Designing an antibody against Cse2/CasB

An aspartate sits on a helix of Cse2/CasB, a type I-E CRISPR-associated protein, bringing a negative charge to a site rich in tyrosine, histidine and tryptophan. We follow an antibody Fv directed at this site through rounds of mutation, each applied to the best design so far, called the template. All structures and all effects on binding are computational predictions, not measurements.

Target: MSDTIQKKLMILNDSHKKIIDEWFSMLQQRQCKFNGINYNGRKLRAELRRVSLSELIILQDGYTILANKLLNNDSKLAQTDIHYHALQILVNVAVFAELNNDKAPFAAQLSEKVKGGERNYLSKLRFERLLNSETPEEFCQRLIRAVKLRGEKGVNLTSLADGIFLWMQEWYAREHNWPANTNPLKRFSTRWAMDYFSTKNNTKE

Starting antibody: VH: EVQLQESGAELMKPGASVKISCKATGYTDDNKRIEWIKQRPGHSLEWIGEILMDDGRTYYNEKVKGKVTFTADASSNTAYMQLSSLTSEDSAVYYCARLNVNKDYWGQGTTLTVSS VL: DIELTQSPATLSVTPGDSVSLSCRASQSVYIYLHWYQQKSHESPRLLIKYAKVLASGIPSRFSGSGSGTDFTLSINSVETEDFGVYFCQQRYVGPYTFGGGTKLDIK

Predicted structure:
Amino acid sequence: MSDTIQKKLMILNDSHKKIIDEWFSMLQQRQCKFNGINYNGRKLRAELRRVSLSELIILQDGYTILANKLLNNDSKLAQTDIHYHALQILVNVAVFAELNNDKAPFAAQLSEKVKGGERNYLSKLRFERLLNSETPEEFCQRLIRAVKLRGEKGVNLTSLADGIFLWMQEWYAREHNWPANTNPLKRFSTRWAMDYFSTKNNTKE
Amino acid sequence: EVQLQESGAELMKPGASVKISCKATGYTDDNKRIEWIKQRPGHSLEWIGEILMDDGRTYYNEKVKGKVTFTADASSNTAYMQLSSLTSEDSAVYYCARLNVNKDYWGQGTTLTVSS
Amino acid sequence: DIELTQSPATLSVTPGDSVSLSCRASQSVYIYLHWYQQKSHESPRLLIKYAKVLASGIPSRFSGSGSGTDFTLSINSVETEDFGVYFCQQRYVGPYTFGGGTKLDIK
Repeated sequence: MSDTIQKKLMILNDSHKKIIDEWFSMLQQRQCKFNGINYNGRKLRAELRRVSLSELIILQDGYTILANKLLNNDSKLAQTDIHYHALQILVNVAVFAELNNDKAPFAAQLSEKVKGGERNYLSKLRFERLLNSETPEEFCQRLIRAVKLRGEKGVNLTSLADGIFLWMQEWYAREHNWPANTNPLKRFSTRWAMDYFSTKNNTKE
Repeated sequence: EVQLQESGAELMKPGASVKISCKATGYTDDNKRIEWIKQRPGHSLEWIGEILMDDGRTYYNEKVKGKVTFTADASSNTAYMQLSSLTSEDSAVYYCARLNVNKDYWGQGTTLTVSS
Repeated sequence: DIELTQSPATLSVTPGDSVSLSCRASQSVYIYLHWYQQKSHESPRLLIKYAKVLASGIPSRFSGSGSGTDFTLSINSVETEDFGVYFCQQRYVGPYTFGGGTKLDIK
């Protein structure tokens, strides 16, 4: 019997998960409605895929739809520069996901084997490089690469999003010379490493 | 609607200390950051630093280290900035602000005059 | 610290003129540059966010451009209520520095 370790999200909650899942779902549809407005979600997705972090993603309807719902008082997610920056990264990354797959944490999905072979979707070395990203832009680029490697297997969008918000909060703290969280189990690198390596260590003993 | 109300103008002597308050009312979001900005007459805006109201963490511009101390009282939604060892260079208008990229909220400014 | 250099320091213009104000960053701030307007005896207020996006209630005669290190605020057909000082601010990394300002004099 496999005991699934239920990991509490650090930043996001179930309300945020619903918003992100609905947003992603609408991007897969040619005809969708969001906040009473009709959209061509596939067109929005294509537009978002063409925008880099150095461009005005915040002018894209696909971004604005999510931002208005996720970063407001009703969602209880703080409306800070860091959270808007994190959301920009999330949107740049998530539009390359083919499927929202919430059966395992995102970092654990990166350690799954490709088509029953011996290779992980993201190698251990590349995963360690991802954990050690120095800037938000480098982190974003490495995440896009990792998401693309998952291909049709998809990714856990809420787990990915939670990690992006946590990473950005830690980056902000480093830039302010604030100490790391005293509980190492609440740190981004520890949480994602536990997820990535727990799949490899999930042996039936 | 968020409103930031600062304490009144202050006339101080060199060497004194002063504490400026910033009370937030009409709170409708979870943004807990209060930022402080200094403006001397005829000069630019100078970002002084910030405080997180919920846990008291602060970040100061290096240029004001040792001059300025931020505190907050979350129960009254009030942030404070204390300036110590006042000199004429501290004469300025001091703003508190919540600079959310969607909306900005500024206090009315507190004029500090340091005169011998 | 990221330094922001604004030029010119002062512009004198006649209502109806079009103007451009420059802000240059000492290193890339990507799109995380904002413009504020401060009228005499008033608190500053947000004019342009993310280099190019008009804040709520700001007239369309204002526009912004640029990314990285070079940014421009443009006012198409200046009106008498536009005089004051314009500041850029970067919010990429702390401290969240302001530029020195450009004073727009109407005359």

Numbering is sequential along each chain, not by an antibody scheme. Antibody residues are marked heavy or light, and unmarked residues belong to the target.

The aspartate is D81, and it starts in a salt bridge with light R91. Light Y32 hydrogen bonds to H85 and Q88, and light Y92 lies against H85, E137 and W171. The heavy chain reaches N73, Q79, Y84, Y172, H176 and W178.

Round 1 makes heavy D30->T, K32->F and R33->A in CDR-H1, and heavy D55->L in CDR-H2. Heavy R33 hydrogen bonds to Y172, heavy D30 grazes K76 and A78, and the other two have no stable contact. The modelled interaction gets stronger, and this design becomes the template. None of the new side chains holds the target, and some CDR-H2 contacts with H176 and W178 disappear, but heavy N31 gains hydrogen bonds to Q79 and the backbone of L77. CDR-H1 may be settling better against that loop, though no single mutation can take the credit.

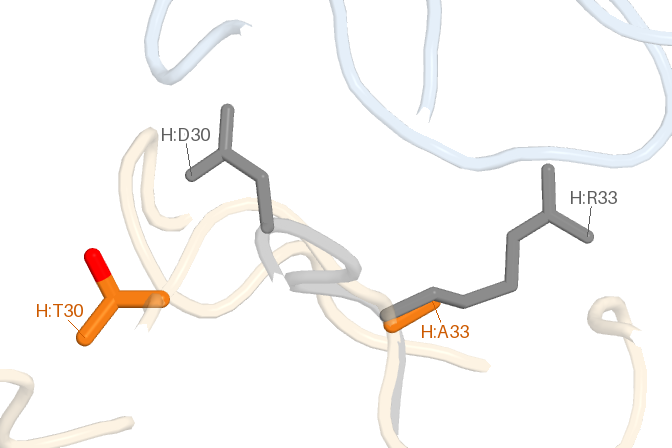
Heavy R33->A and D30->T, with the old antibody laid onto the new pose; close-ups show old side chains in gray, new ones in orange and target residues in blue, though none is near enough here. Throughout, dashed lines are the polar contacts of just the one model drawn; the text goes by what most predictions agree on, which may be fewer bonds.

In round 2 we try light Y30->R and Y96->L. The first tyrosine rests against E137, the second against D81 and Y172. The result is a large predicted loss, and the antibody can no longer be placed reliably. Arginine might seem a natural partner for E137, but the two rings may supply a fit that these replacements lack.

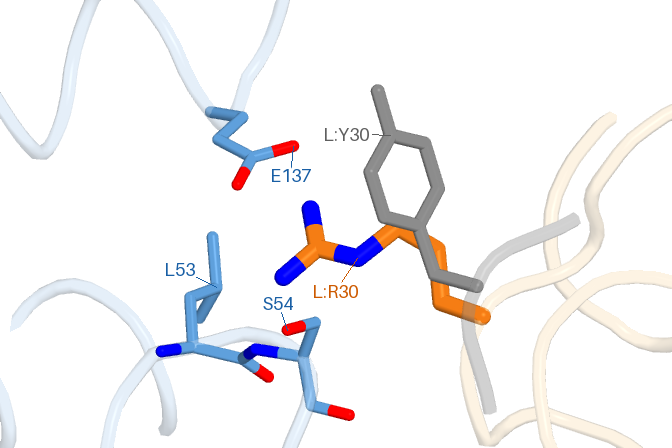
Light Y30->R, with target L53, S54 and E137.

Round 3 combines heavy E50->W, Y59->F and N100->L with light G94->R. Heavy E50 brushes Y172, heavy Y59 lies against W178, heavy N100 skims Q79 and Y84, and the backbone of light G94 hydrogen bonds to H176. Computed binding goes down sharply. The antibody takes a different pose, with light R94 in a salt bridge to D61, heavy L100 against E55, and the new aromatic residues out of contact. The added bulk may not fit the original arrangement, and a new salt bridge evidently does not compensate.

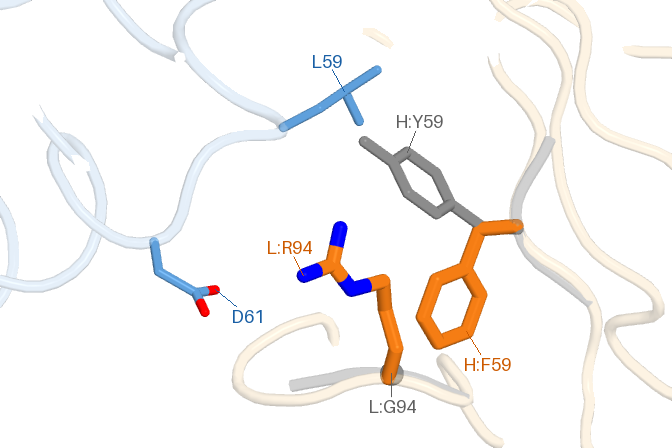
Light G94->R and heavy Y59->F, with the old antibody laid onto the new pose, and target L59 and D61.

Round 4 tests heavy Y59->M, at the contact with W178, and light I31->N, where isoleucine touches S54. The modelled interaction is essentially unchanged, so the template stays. Methionine spreads across Y172, H176 and W178, while asparagine hydrogen bonds to the backbone of E55. A flexible nonpolar chain seems an adequate substitute for the ring at heavy 59.

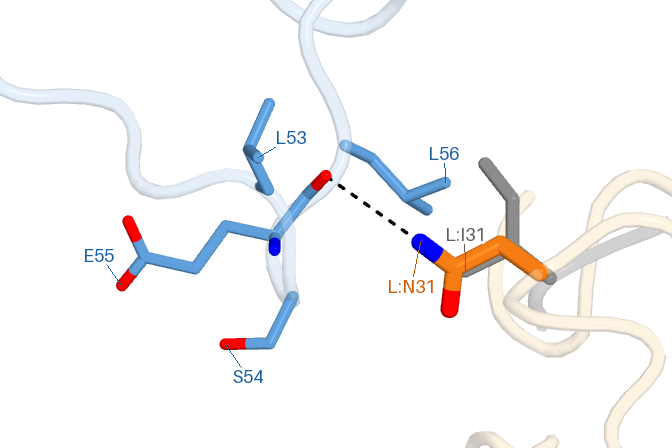
Light I31->N, with target L53, S54, E55 and L56.

Heavy N31->Y and light Y96->F make up round 5. The asparagine hydrogen bonds to the L77 backbone and to Q79, and the tyrosine contacts D81 and Y172. The calculation has no real preference, and neither mutation is kept. Heavy Y31 leans on K76 and preserves the backbone-to-backbone bond with Q79, which needs no particular side chain. Light F96 retains both neighbors, suggesting that the hydroxyl is dispensable in this template.

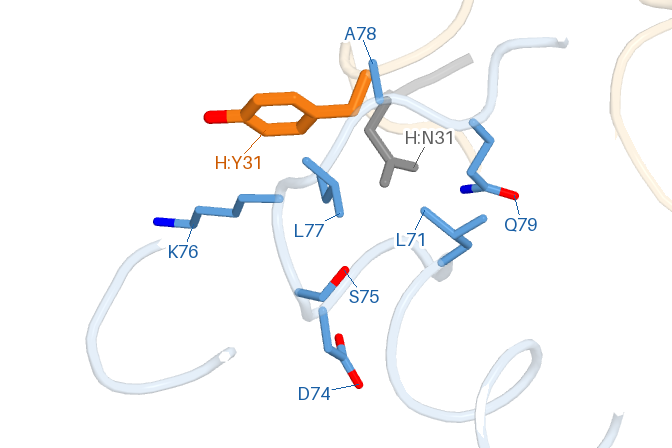
Heavy N31->Y, with target L71 and the stretch from D74 to Q79.

Round 6 brings light I31->V, beside S54, and light Y96->Q, beside D81 and Y172. This pair is disfavored by the calculation. Valine still reaches S54, but glutamine loses Y172 and only brushes D81. The like charges of heavy E35 and D81 also move apart, without rescuing the design. Since phenylalanine was tolerated at light 96, the missing ring is the likelier cause, although the valine may contribute.

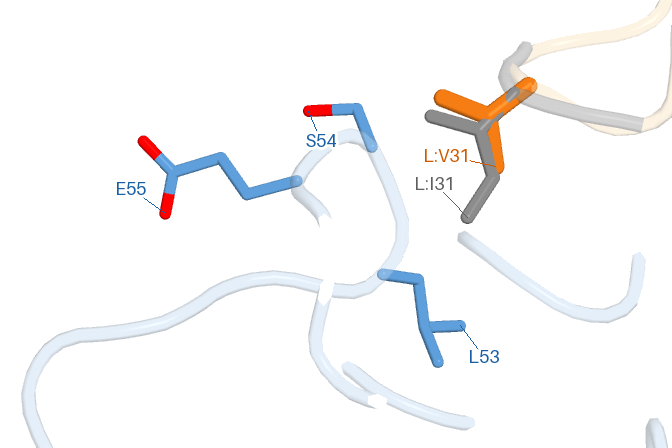
Light I31->V, with target L53, S54 and E55.

In round 7 the mutations are light I31->K, K52->W, V53->Y and Y96->W. The old residues touch, respectively, S54, the edge of L56, the I58 and L59 pair, and D81 with Y172. The modelled interaction gets much weaker, and no dependable pose emerges. Three positions receive larger aromatic side chains at once, so crowding is plausible, but we cannot say where.

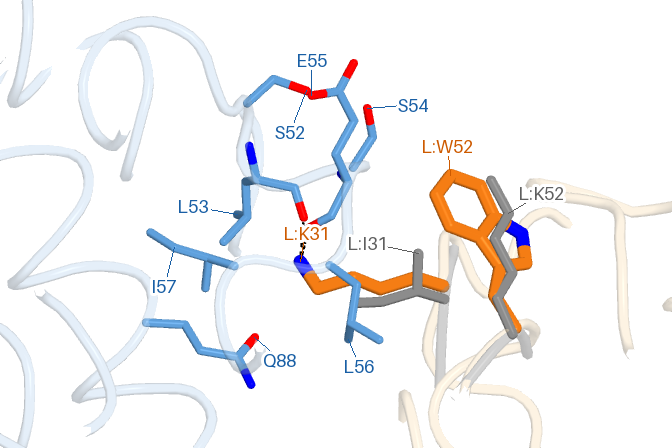
Light I31->K and K52->W, with target S52 to I57 and Q88.

Round 8 joins heavy Y59->I and N100->W with light Y30->L and Y92->K. Heavy Y59 meets W178, heavy N100 grazes Q79 and Y84, and light Y30 meets E137. Light Y92 lies against H85, W171 and E137, also hydrogen bonding to the last. Computed binding falls a long way, leaving the pose uncertain. Losing light Y92 is a reasonable suspect, because lysine cannot reproduce a flat ring's fit against histidine and tryptophan, but the other mutations may share the blame.

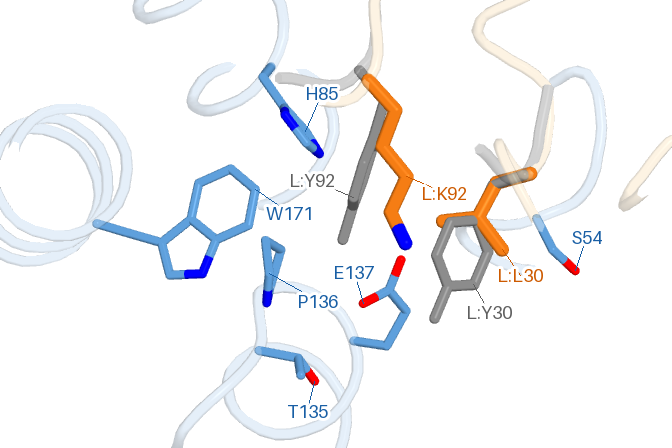
Light Y92->K and Y30->L, with target residues including H85, E137 and W171.

For round 9, take heavy N100->P and light I31->Y. The asparagine has only glancing contact with Q79 and Y84, and the isoleucine touches S54. We get a predicted gain, and both mutations enter the template. Light Y31 lies along E55 and L56 and hydrogen bonds to Q88, which suggests a use for both ring and hydroxyl that the other residues tried here could not match. Proline makes no lasting contact but may stiffen CDR-H3, so the credit cannot be divided.

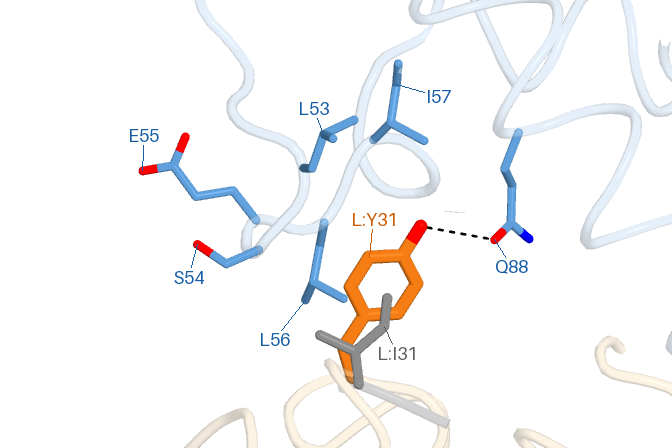
Light I31->Y, with target L53 to I57 and Q88.

Round 10 makes one mutation, light R91->I, in CDR-L3. The arginine lies against D81 and forms the salt bridge with it. On its own, this change is strongly disfavored by the calculation, and the antibody has no trustworthy placement. Isoleucine is shorter and uncharged, so it probably leaves the carboxylate without a partner. Heavy E35 lies near D81 in related models, so an unbalanced negative charge could be especially costly.

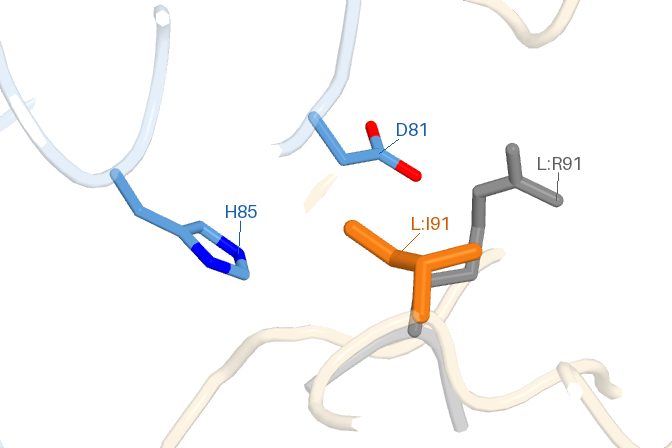
Light R91->I, with target D81 and H85.

Light K52->T, in round 11, replaces a CDR-L2 lysine that rests against L56. Computed binding holds about level, and the template keeps its lysine. Threonine hardly reaches L56, so this contact and the positive charge appear to contribute little.

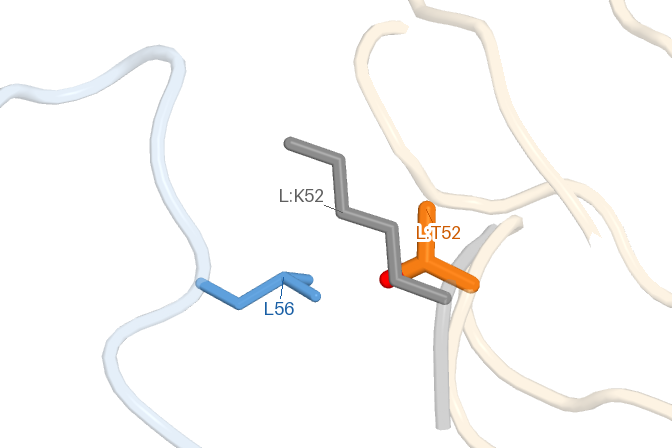
Light K52->T, with target L56.

Round 12 pairs heavy N31->A with light G94->D. In this template heavy N31 touches N73 and hydrogen bonds to Q79 and the backbones of N72 and S75, while light G94 bonds through its backbone to H176. The predicted loss is severe, with no reliable pose. Alanine cannot make the side-chain hydrogen bonds, yet tyrosine was tolerated there in an earlier template. Both designs that replace light G94 fare badly, hinting that this spot needs glycine's small size or flexibility, though neither isolates it.

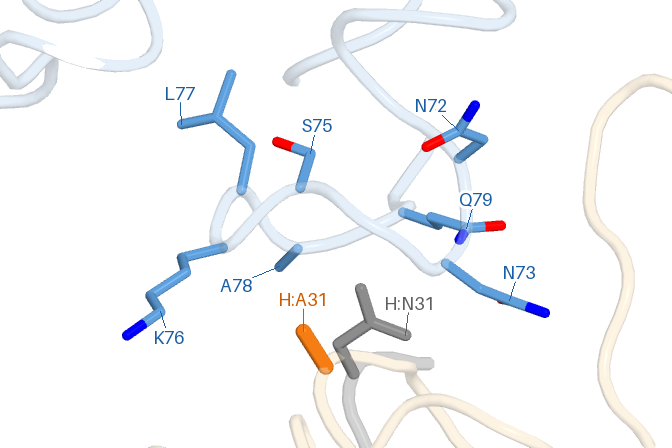
Heavy N31->A, with the target stretch from N72 to Q79.

Round 13 tries heavy Y27->R, at a position without stable contact, and heavy Y59->V, next to W178. The modelled interaction stays much the same, and neither is carried forward. Arginine finds no partner, while valine touches H176 and W178. With both methionine and valine tolerated, the losses in rounds 3 and 8 probably owe more to mutations other than those at heavy 59.

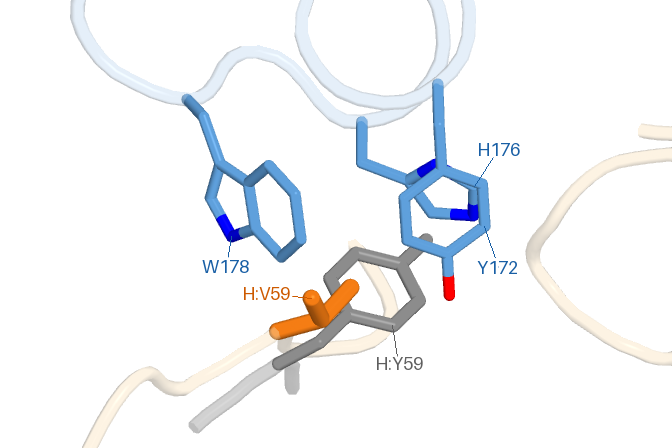
Heavy Y59->V, with target Y172, H176 and W178.

In round 14, light V93->G removes a CDR-L3 side chain that sits against W171 and E175. Computed binding goes up, and this becomes the template. Glycine only skims W171 and H176, so the contacts do not explain the gain. Perhaps a more flexible loop seats its neighboring residues better.

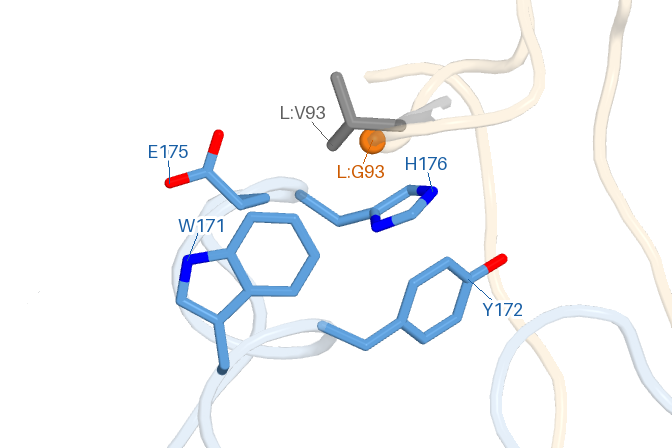
Light V93->G, with target W171, Y172, E175 and H176.

Round 15 makes heavy M53->L and light A55->E, replacing CDR-H2 and CDR-L2 residues that have no persistent contact. There is no appreciable predicted gain or loss, and the template stands. The replacements also stay clear of the target, which probably explains the indifference.

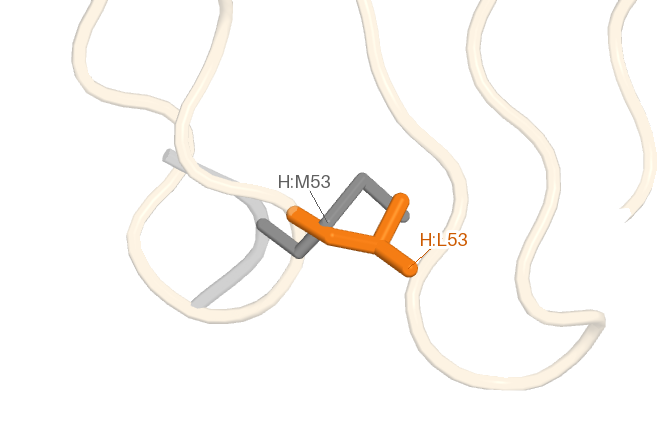
Heavy M53->L, with no target residue near enough to draw.

Round 16 trims CDR-H3 with heavy L99->A and V101->G. The leucine grazes D81, and the valine lies against Y84. The calculation treats the pair as about neutral, so neither is adopted. Alanine brushes Q79 and D81, and glycine brushes D81. Heavy P100 now meets Y84 and D81, and light Y96 also meets D81, so neighbors seem to make up for the lost valine.

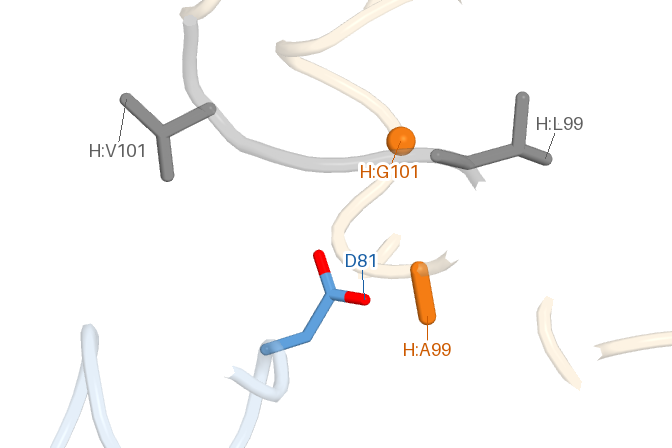
Heavy V101->G and L99->A, with the old antibody laid onto the new pose, and target D81.

The best design overall is the template from round 14. It carries heavy D30->T, K32->F, R33->A, D55->L and N100->P, with light I31->Y and V93->G. Its computed binding is far stronger than that of the starting antibody, and its interface is predicted with confidence.

Final antibody: VH: EVQLQESGAELMKPGASVKISCKATGYTDTNFAIEWIKQRPGHSLEWIGEILMDLGRTYYNEKVKGKVTFTADASSNTAYMQLSSLTSEDSAVYYCARLPVNKDYWGQGTTLTVSS VL: DIELTQSPATLSVTPGDSVSLSCRASQSVYYYLHWYQQKSHESPRLLIKYAKVLASGIPSRFSGSGSGTDFTLSINSVETEDFGVYFCQQRYGGPYTFGGGTKLDIK

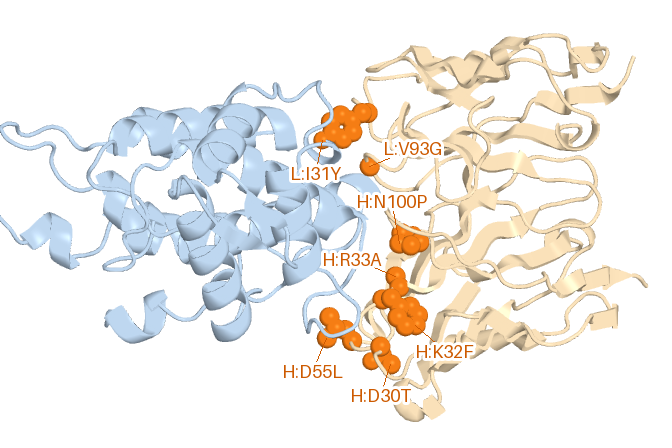
The whole final complex, with the target in pale blue, the antibody in pale orange and side chains that differ from the start as orange spheres.

What does this target want? Most clearly, the predictions favor a positive partner for D81, supplied by arginine at light 91. Around it they favor light-chain rings: tyrosine at light 31 for E55, L56 and Q88, tyrosine or phenylalanine at light 96 for Y172, and tyrosines at light 30 and 92 for the surface around E137. The evidence for these rings comes from combined mutations, and light Y32, which bonds to H85 and Q88, is untested. Glycine is favored at light 93 and, less certainly, at light 94.

On the heavy side, the modelled interface has hydrogen bonds from heavy 31 to the loop from N72 to Q79, with asparagine making the fullest set, and heavy 59 accepts tyrosine, methionine or valine beside W178. The predictions argue against removing the arginine that meets D81, trading the light-chain rings for aliphatic or polar residues, putting a charged side chain at light 94, or adding several bulky residues at once.